# Mutating a nanobody against a bacterial terminase

The target is a terminase from bacteria, or possibly one domain of it. The site is largely helical and combines hydrophobic side chains with both acidic and basic ones. All binding effects described here are predicted by computation, as are the structures; none is measured.

Target sequence: MKPPKYLKRPGRQLFRRIQAEYGITDAGGIALLVRAAECQDRLAAAWKIIDEEGEVTRDRYGNSRLHPAMALEKDARAGFLQAMKQLNLDVEPLKSPGRQGKKF

Starting nanobody (VHH): QVQLQESGGGLVQAGGSLRLSCAASGSISRLNSVGWYRQAPGKQRELVAHSILGAVTSYADSVKGRFTISRDNAKNTVYLQMNSLKPEDTAVYYCNAEKWNRDGDLVEYWGQGTQVTVSS

A model of the two together, with the target as the first chain:
Amino acid sequence: MKPPKYLKRPGRQLFRRIQAEYGITDAGGIALLVRAAECQDRLAAAWKIIDEEGEVTRDRYGNSRLHPAMALEKDARAGFLQAMKQLNLDVEPLKSPGRQGKKF
Amino acid sequence: QVQLQESGGGLVQAGGSLRLSCAASGSISRLNSVGWYRQAPGKQRELVAHSILGAVTSYADSVKGRFTISRDNAKNTVYLQMNSLKPEDTAVYYCNAEKWNRDGDLVEYWGQGTQVTVSS
């Protein structure tokens, strides 16, 4: 199964890695994996901004403010974790052939 | 740039336990993944445990149920709890991390390794 074309490198890499290890083929599982991959793209984008600009900015009065990308990171991380929880991947990888996931 | 430093290795009797630590020079919450690998003399380096953002955890079949990877984001430290150690667990253990850099490349970082020796 190919990852959706709109995914960036972080999301595509996550999609391929998880699909290869767990053999996810059902439509529900694929949809959740796509959601997790989308969140991974947003996480990587937020991390790049934070790396380049720092966690703290200054307003026009010189006061320190948390960078807006910190909120993006928080929301994307929460979405990623929720999608992975719903995907119900156990700590054990699936055995070939096919998926036999356990509750997460 | 991420610097990783392992500690906690040593000599232990079979059946014993050790906890390895990996201190990172930066925030581990923004690493794509963290993990542990090991290399025994004359063998290739192998994955022991791997964690993507704390949500997706994989273990080598030979260590499942005995080893646990964990992290403490406040201390920027990754752990490997090793229980029920066997002589075949003897190896140098390496901490590994992956980070997306500014150019959009996934970069790997490695620690120097810590020796674990399990005697009969």

Numbering is sequential along each chain and follows no antibody scheme. Target residues are always labelled as such, and all others belong to the binder.

In the starting model, CDR1 lies against target W47 and nearby acidic residues, CDR2 covers target F80 and M84, and CDR3 reaches target R9, P10 and Q13. Each variant is built on, and compared with, the current lead, meaning the best design so far.

## 1. A55I, D105Y and V107E

Together, A55I in CDR2 and D105Y and V107E in CDR3 are predicted to improve binding. A55 touches target F80 and M84, while the larger isoleucine also reaches target L81 and D90, plausibly covering this mostly hydrophobic patch better. Y105 replaces a salt bridge to target R9 with a hydrogen bond and packing. Position 107 makes no steady contact either way. All three mutations are carried forward.

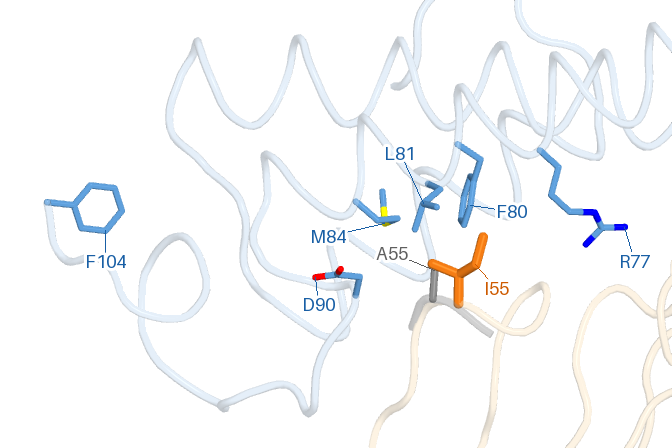
A55I beside target F80, L81, M84 and D90, with the old side chain gray, the new one orange and target residues blue. The close-ups each come from a single predicted structure, whose polar contacts are dashed; only those that persist from model to model count as bonds in the text.

## 2. I55R and Y59W

The CDR2 mutations I55R and Y59W are strongly disfavored by the calculation. In the current lead, I55 sits on the hydrophobic patch and Y59 rests against target E92. The variant cannot be placed reliably, so its contacts are unknown. A charge among nonpolar side chains could be costly, but so could the bulkier tryptophan.

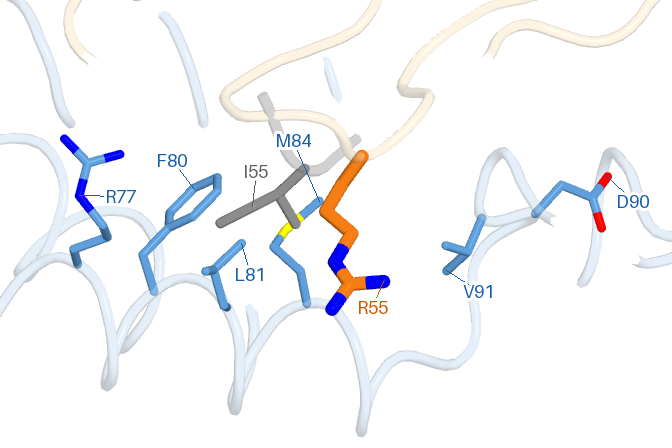
I55R with target F80, L81, M84 and D90.

## 3. S29N, G104D and Y105E

With S29N in CDR1 and G104D and Y105E in CDR3, the modelled interface improves. G104 only grazes target R9, whereas aspartate lies against target R9 and P10 and forms a salt bridge with target K48. An acid seems well suited to this basic corner. E105 loses the tyrosine's hydrogen bond and most contact with target R9. Position 29 keeps its backbone hydrogen bond to target R77. This variant becomes the current lead.

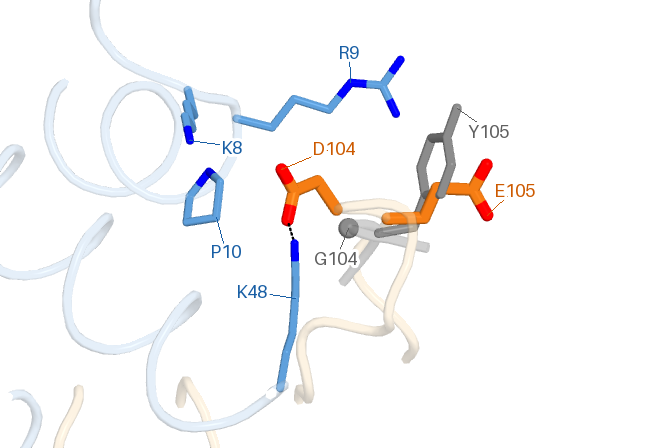
G104D and Y105E with target R9, P10 and K48.

## 4. S33A and H50E

S33A in CDR1, paired with H50E in CDR2, is predicted to be neutral. Position 33 scarcely meets target R17 in either form. H50 contacts target R17 and hydrogen-bonds to target E21; glutamate instead forms salt bridges with target R17 and R99, but sits near the like charge of target E21. The pose shifts and contacts with target Y22 disappear, so gains and losses may cancel. Neither mutation is kept.

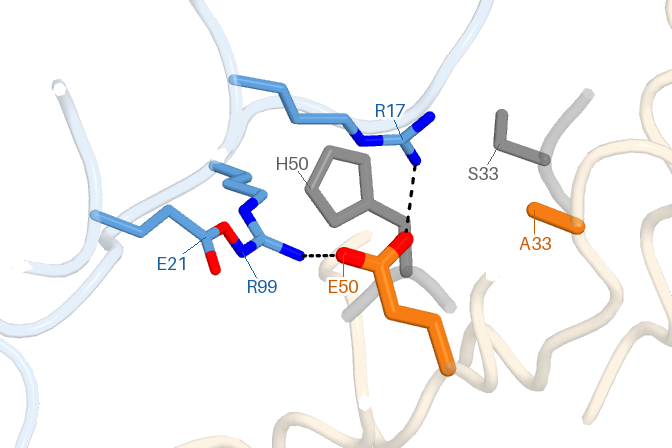
H50E and S33A with target R17, E21 and R99.

## 5. R30K, R102S and L106Y

The variant carrying R30K in CDR1 with R102S and L106Y in CDR3 underperforms badly in silico. In the current lead, R30 lies against target W47 and I50 and pairs with target E55 and E73. R102 pairs with target E52, and L106 brushes target Q13. No dependable pose emerges for the variant. Removing both arginines from this acidic region is a possible cause.

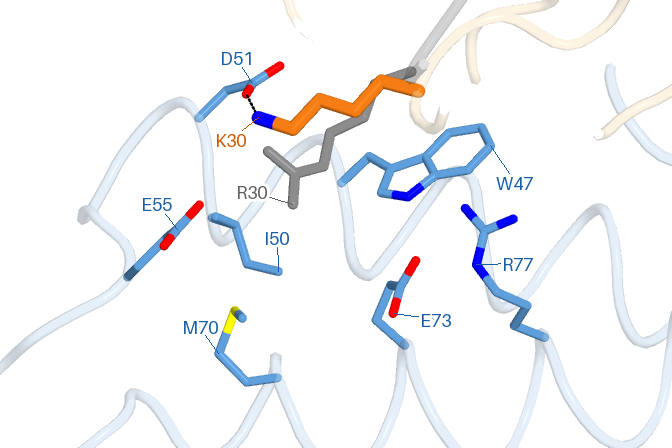
R30K with target W47, I50, E55 and E73.

## 6. I52L and W100Y

I52L in CDR2 and W100Y in CDR3 are jointly favored by the calculation. Tryptophan spans target R9, P10 and Q13, while tyrosine stays on target P10 and hydrogen-bonds to target Q13. L52 gives up packing against target R17 and makes only glancing contacts.

The pose shifts: N32 now meets target W47, L53 gains a backbone hydrogen bond to target R77, and R30 exchanges target E73 for target D51. H50 loses its contacts with target R17 and E21. The benefit may come from this reseating as much as from either new side chain. Both mutations join the current lead.

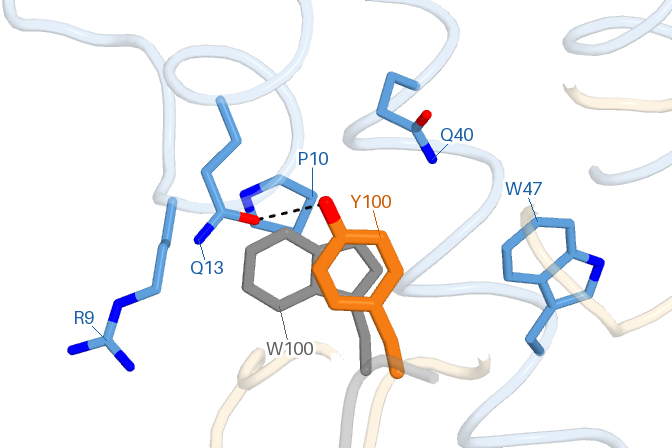
W100Y with target R9, P10 and Q13.

## 7. R30T and N32Q

The CDR1 mutations R30T and N32Q are predicted to impair binding. Threonine still touches target W47 and hydrogen-bonds to target D51, but loses target I50 and the salt bridges to target D51 and E55. Q32 preserves the hydrogen bond to target Q40 while leaving target W47. A short, neutral residue at 30 probably serves the acidic patch less well, though Q32 may contribute.

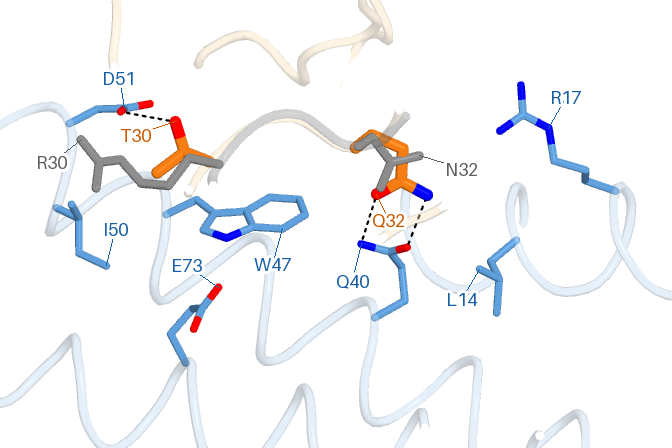
R30T and N32Q with target Q40, W47, I50 and D51.

## 8. L31Y, N32Y and K99H

Combining L31Y and N32Y in CDR1 with K99H in CDR3 is predicted to be highly deleterious. Beforehand, L31 skims target W47, N32 engages target Q40 and W47, and K99 pairs with target D51. The variant's placement is too uncertain to assign contacts. Tyrosine may crowd position 32, and histidine, being mostly uncharged, is a poor substitute for lysine in a salt bridge.

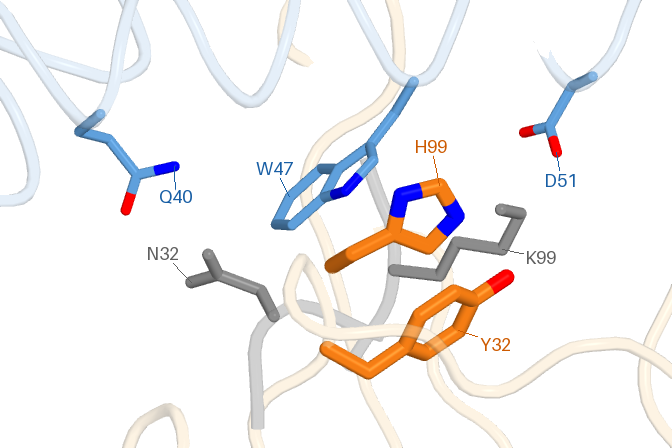
N32Y and K99H, laid onto the current lead's pose, with target Q40, W47 and D51.

## 9. R30T, L52I and Y100W

When R30T accompanies the reversions L52I and Y100W, the modelled interface deteriorates sharply. I52 and W100 recover their earlier contacts in a shifted pose. T30 retains only target W47, N32 leaves that ring, and E105 loses the salt bridge it makes to target R9 in the current lead. Undoing variant 6 probably compounds the loss of the arginine's charge pairing.

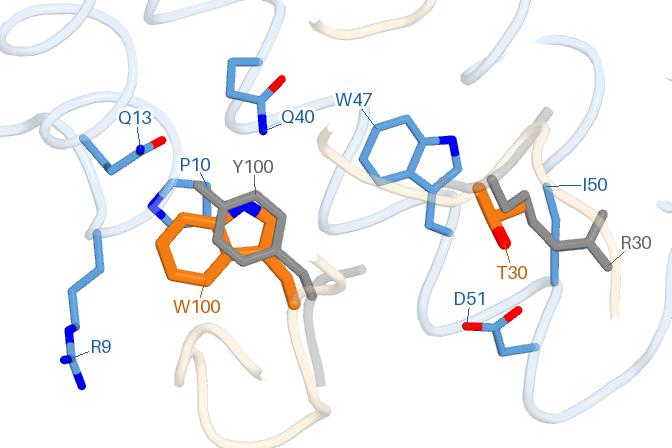
Y100W and R30T with target R9, P10, Q13, W47 and D51.

## 10. N29S, N32F and I55M

The calculation strongly disfavors N29S and N32F in CDR1 together with I55M in CDR2. S29 keeps the backbone hydrogen bond to target R77. F32 lies against target L14, R17 and Q40, but cannot supply asparagine's side-chain hydrogen bond. M55 holds target F80 and L81 while losing target M84. As the pose moves, L53 separates from target L43 and R77, suggesting that the new packing comes at the expense of the existing fit.

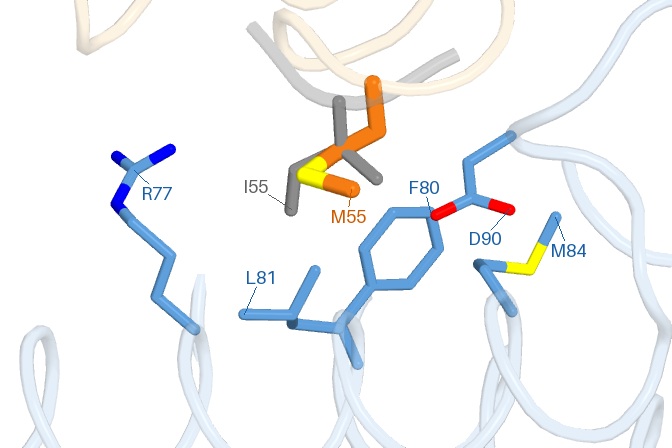
I55M with target F80, L81 and M84.

## 11. V56M, E98D and Y100M

V56M in CDR2, with E98D and Y100M in CDR3, is predicted to impair binding severely. In a shifted pose, M56 keeps target M84 but trades target F80 for target Y22 and V91. D98 loses the salt bridge to target R17, plausibly because aspartate is one methylene shorter: conserving charge does not conserve reach. M100 touches target P10 and W47 but lacks tyrosine's hydrogen bond to target Q13.

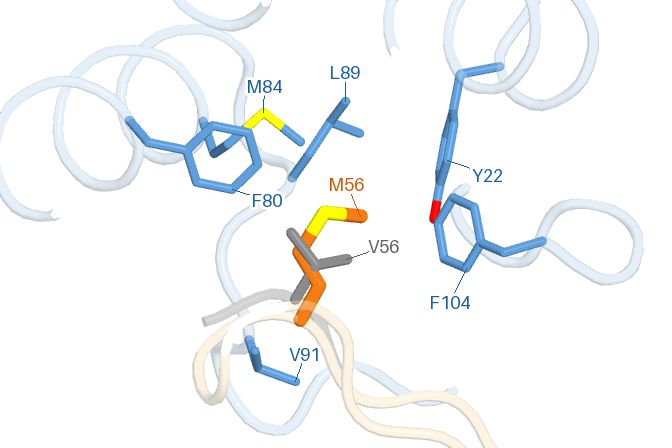
V56M with target Y22, F80, M84 and V91.

## 12. L53N and Y100H

With L53N in CDR2 and Y100H in CDR3, the design underperforms by a wide margin in silico. L53 nestles among target L43, W47 and F80. Asparagine retains only the last of these, although it keeps the backbone bond to target R77 and hydrogen-bonds to target Q40. The pose shifts, and N32 loses target Q40 and W47. Since H100 preserves tyrosine's contacts, the polar residue at 53 is the likelier cause.

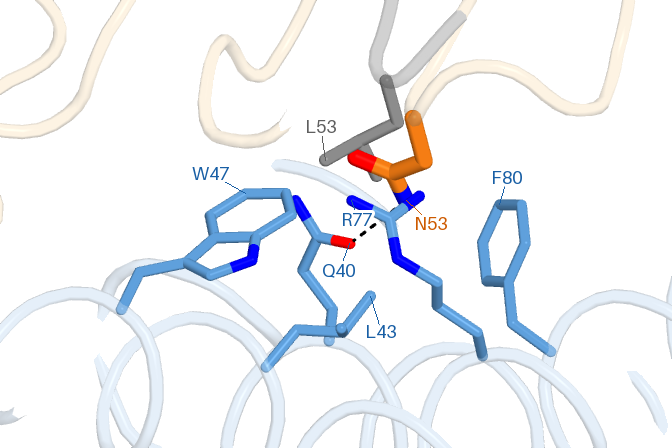
L53N with target Q40, L43, W47 and F80.

## 13. R30K, R102Y and D103Y

R30K in CDR1 plus R102Y and D103Y in CDR3 is predicted to be deleterious. Lysine maintains contact with target W47 and the salt bridge to target D51, but misses target I50 and E55. Y102 keeps a backbone hydrogen bond to target K48 while forfeiting the salt bridge to target E52. Y103 loses the backbone bond to target R9. Reduced pairing with the target's acids may explain the decline.

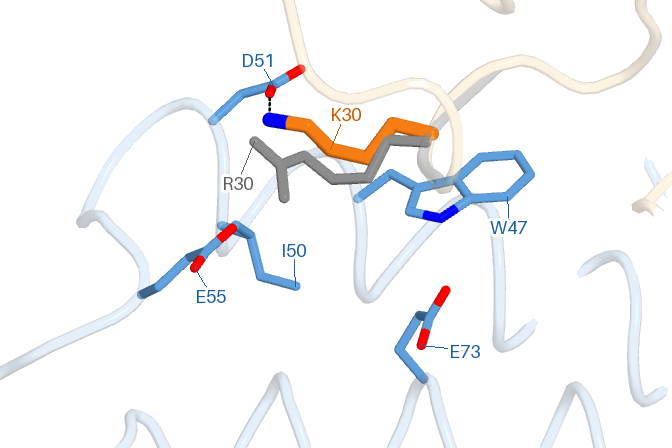
R30K with target W47, I50, D51 and E55.

## 14. R30K, D103E and E105F

The modelled interface deteriorates when R30K comes with D103E and E105F in CDR3. K30 again lacks target I50 and E55, suggesting that arginine's longer, broader side chain spans this patch better. E103 preserves the backbone bond to target R9, while F105 replaces a salt bridge to that residue with packing. N32 also loses target W47, so the cost cannot be assigned to lysine alone.

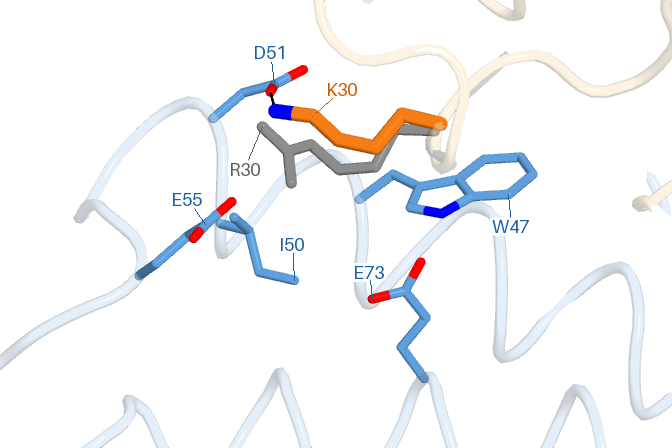
R30K beside target W47, D51, E55 and E73.

## 15. L52I, L53S and T57V

The CDR2 mutations L52I, L53S and T57V are disfavored by the calculation. Serine touches target F80 and hydrogen-bonds to target Q40, but gives up target L43, W47 and R77. In the shifted pose, I52 meets target L14, and position 57, previously without a steady partner, gains a backbone hydrogen bond to target Y22. These additions apparently fail to replace leucine's hydrophobic packing.

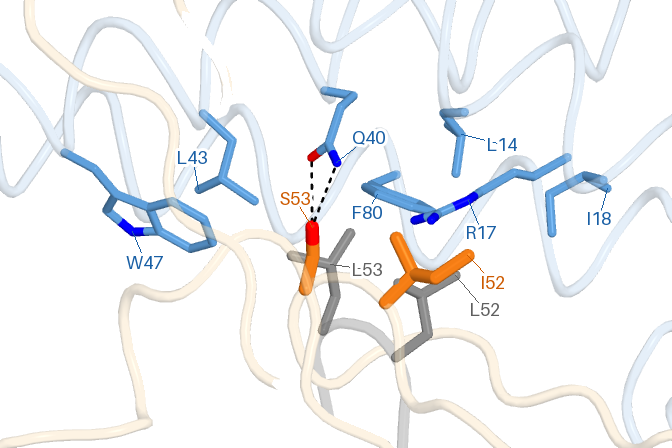
L53S and L52I with target L14, Q40, L43, W47 and F80.

## 16. L53A, S58M and D104Y

L53A and S58M in CDR2, with D104Y in CDR3, are predicted to be strongly deleterious. Alanine keeps target W47 and R77 but loses target L43 and F80, and the pose shifts. M58 makes new contacts with target Y22 and V91. Y104 spreads over target P10, A44, A45 and K48 without aspartate's salt bridge. Extra packing elsewhere seems not to compensate for a smaller residue at 53 and a lost charge pair.

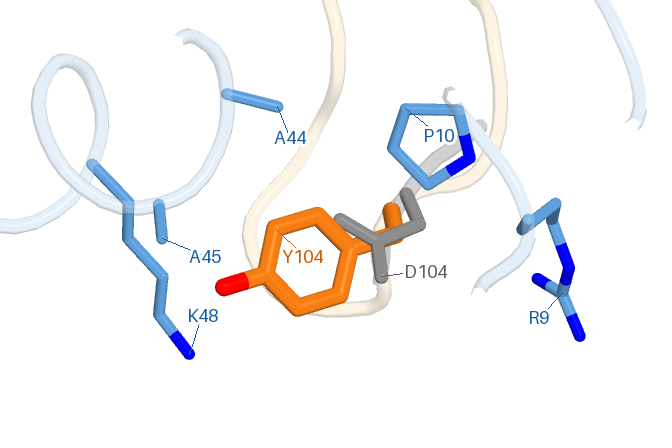
D104Y with target P10, A44, A45 and K48.

## 17. L53Y, E98Y and Y100F

The combination of L53Y in CDR2 with E98Y and Y100F in CDR3 greatly underperforms in silico. The model yields no trustworthy pose, leaving only the old contacts as a guide. Tyrosine may be too large for leucine's place among target L43, W47 and F80. Y98 lacks the charge that pairs with target R17, and F100 has no hydroxyl to offer target Q13.

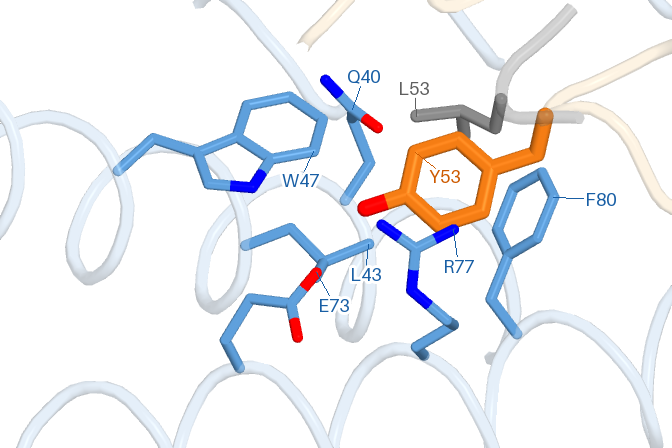
L53Y with target L43, W47, R77 and F80.

## The final design and what the target favors

Variant 6 is the best design overall, with a confidently modelled interface and predicted binding far better than the start's. It carries S29N, I52L, A55I, W100Y, G104D, D105E and V107E.

Final sequence: QVQLQESGGGLVQAGGSLRLSCAASGSINRLNSVGWYRQAPGKQRELVAHSLLGIVTSYADSVKGRFTISRDNAKNTVYLQMNSLKPEDTAVYYCNAEKYNRDDELEEYWGQGTQVTVSS

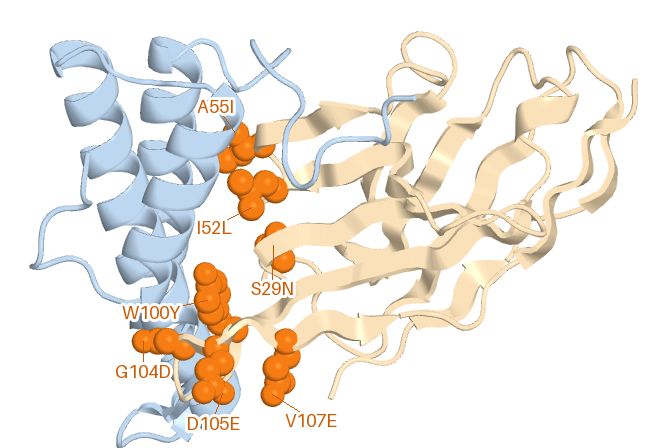
The final complex, with the target pale blue, the binder pale orange and side chains that differ from the start as orange spheres.

Because every variant changes several residues, preferences at single positions are inferences. The predictions favor medium-sized aliphatic side chains in CDR2: L53 against target L43, W47 and F80, with I55 and V56 over the patch around target F80 and M84. In CDR1, they favor arginine at 30, spanning target W47, I50, D51 and E55, and a compact amide at 32 for target Q40 and W47. Position 29 makes its backbone bond as either serine or asparagine.

In CDR3, the favored pattern is complementary charge: E98 for target R17, K99 for target D51, R102 for target E52, D104 for target K48 and E105 for target R9. Y100 adds a ring against target P10 and a hydrogen bond to target Q13.

The calculations disfavor variants that make position 53 polar, tiny or aromatic, enlarge 32, replace R30 even with lysine, put arginine or methionine at 55, or shorten E98. They favor preserving this hydrophobic fit and its surrounding salt bridges over trading either for new contacts elsewhere.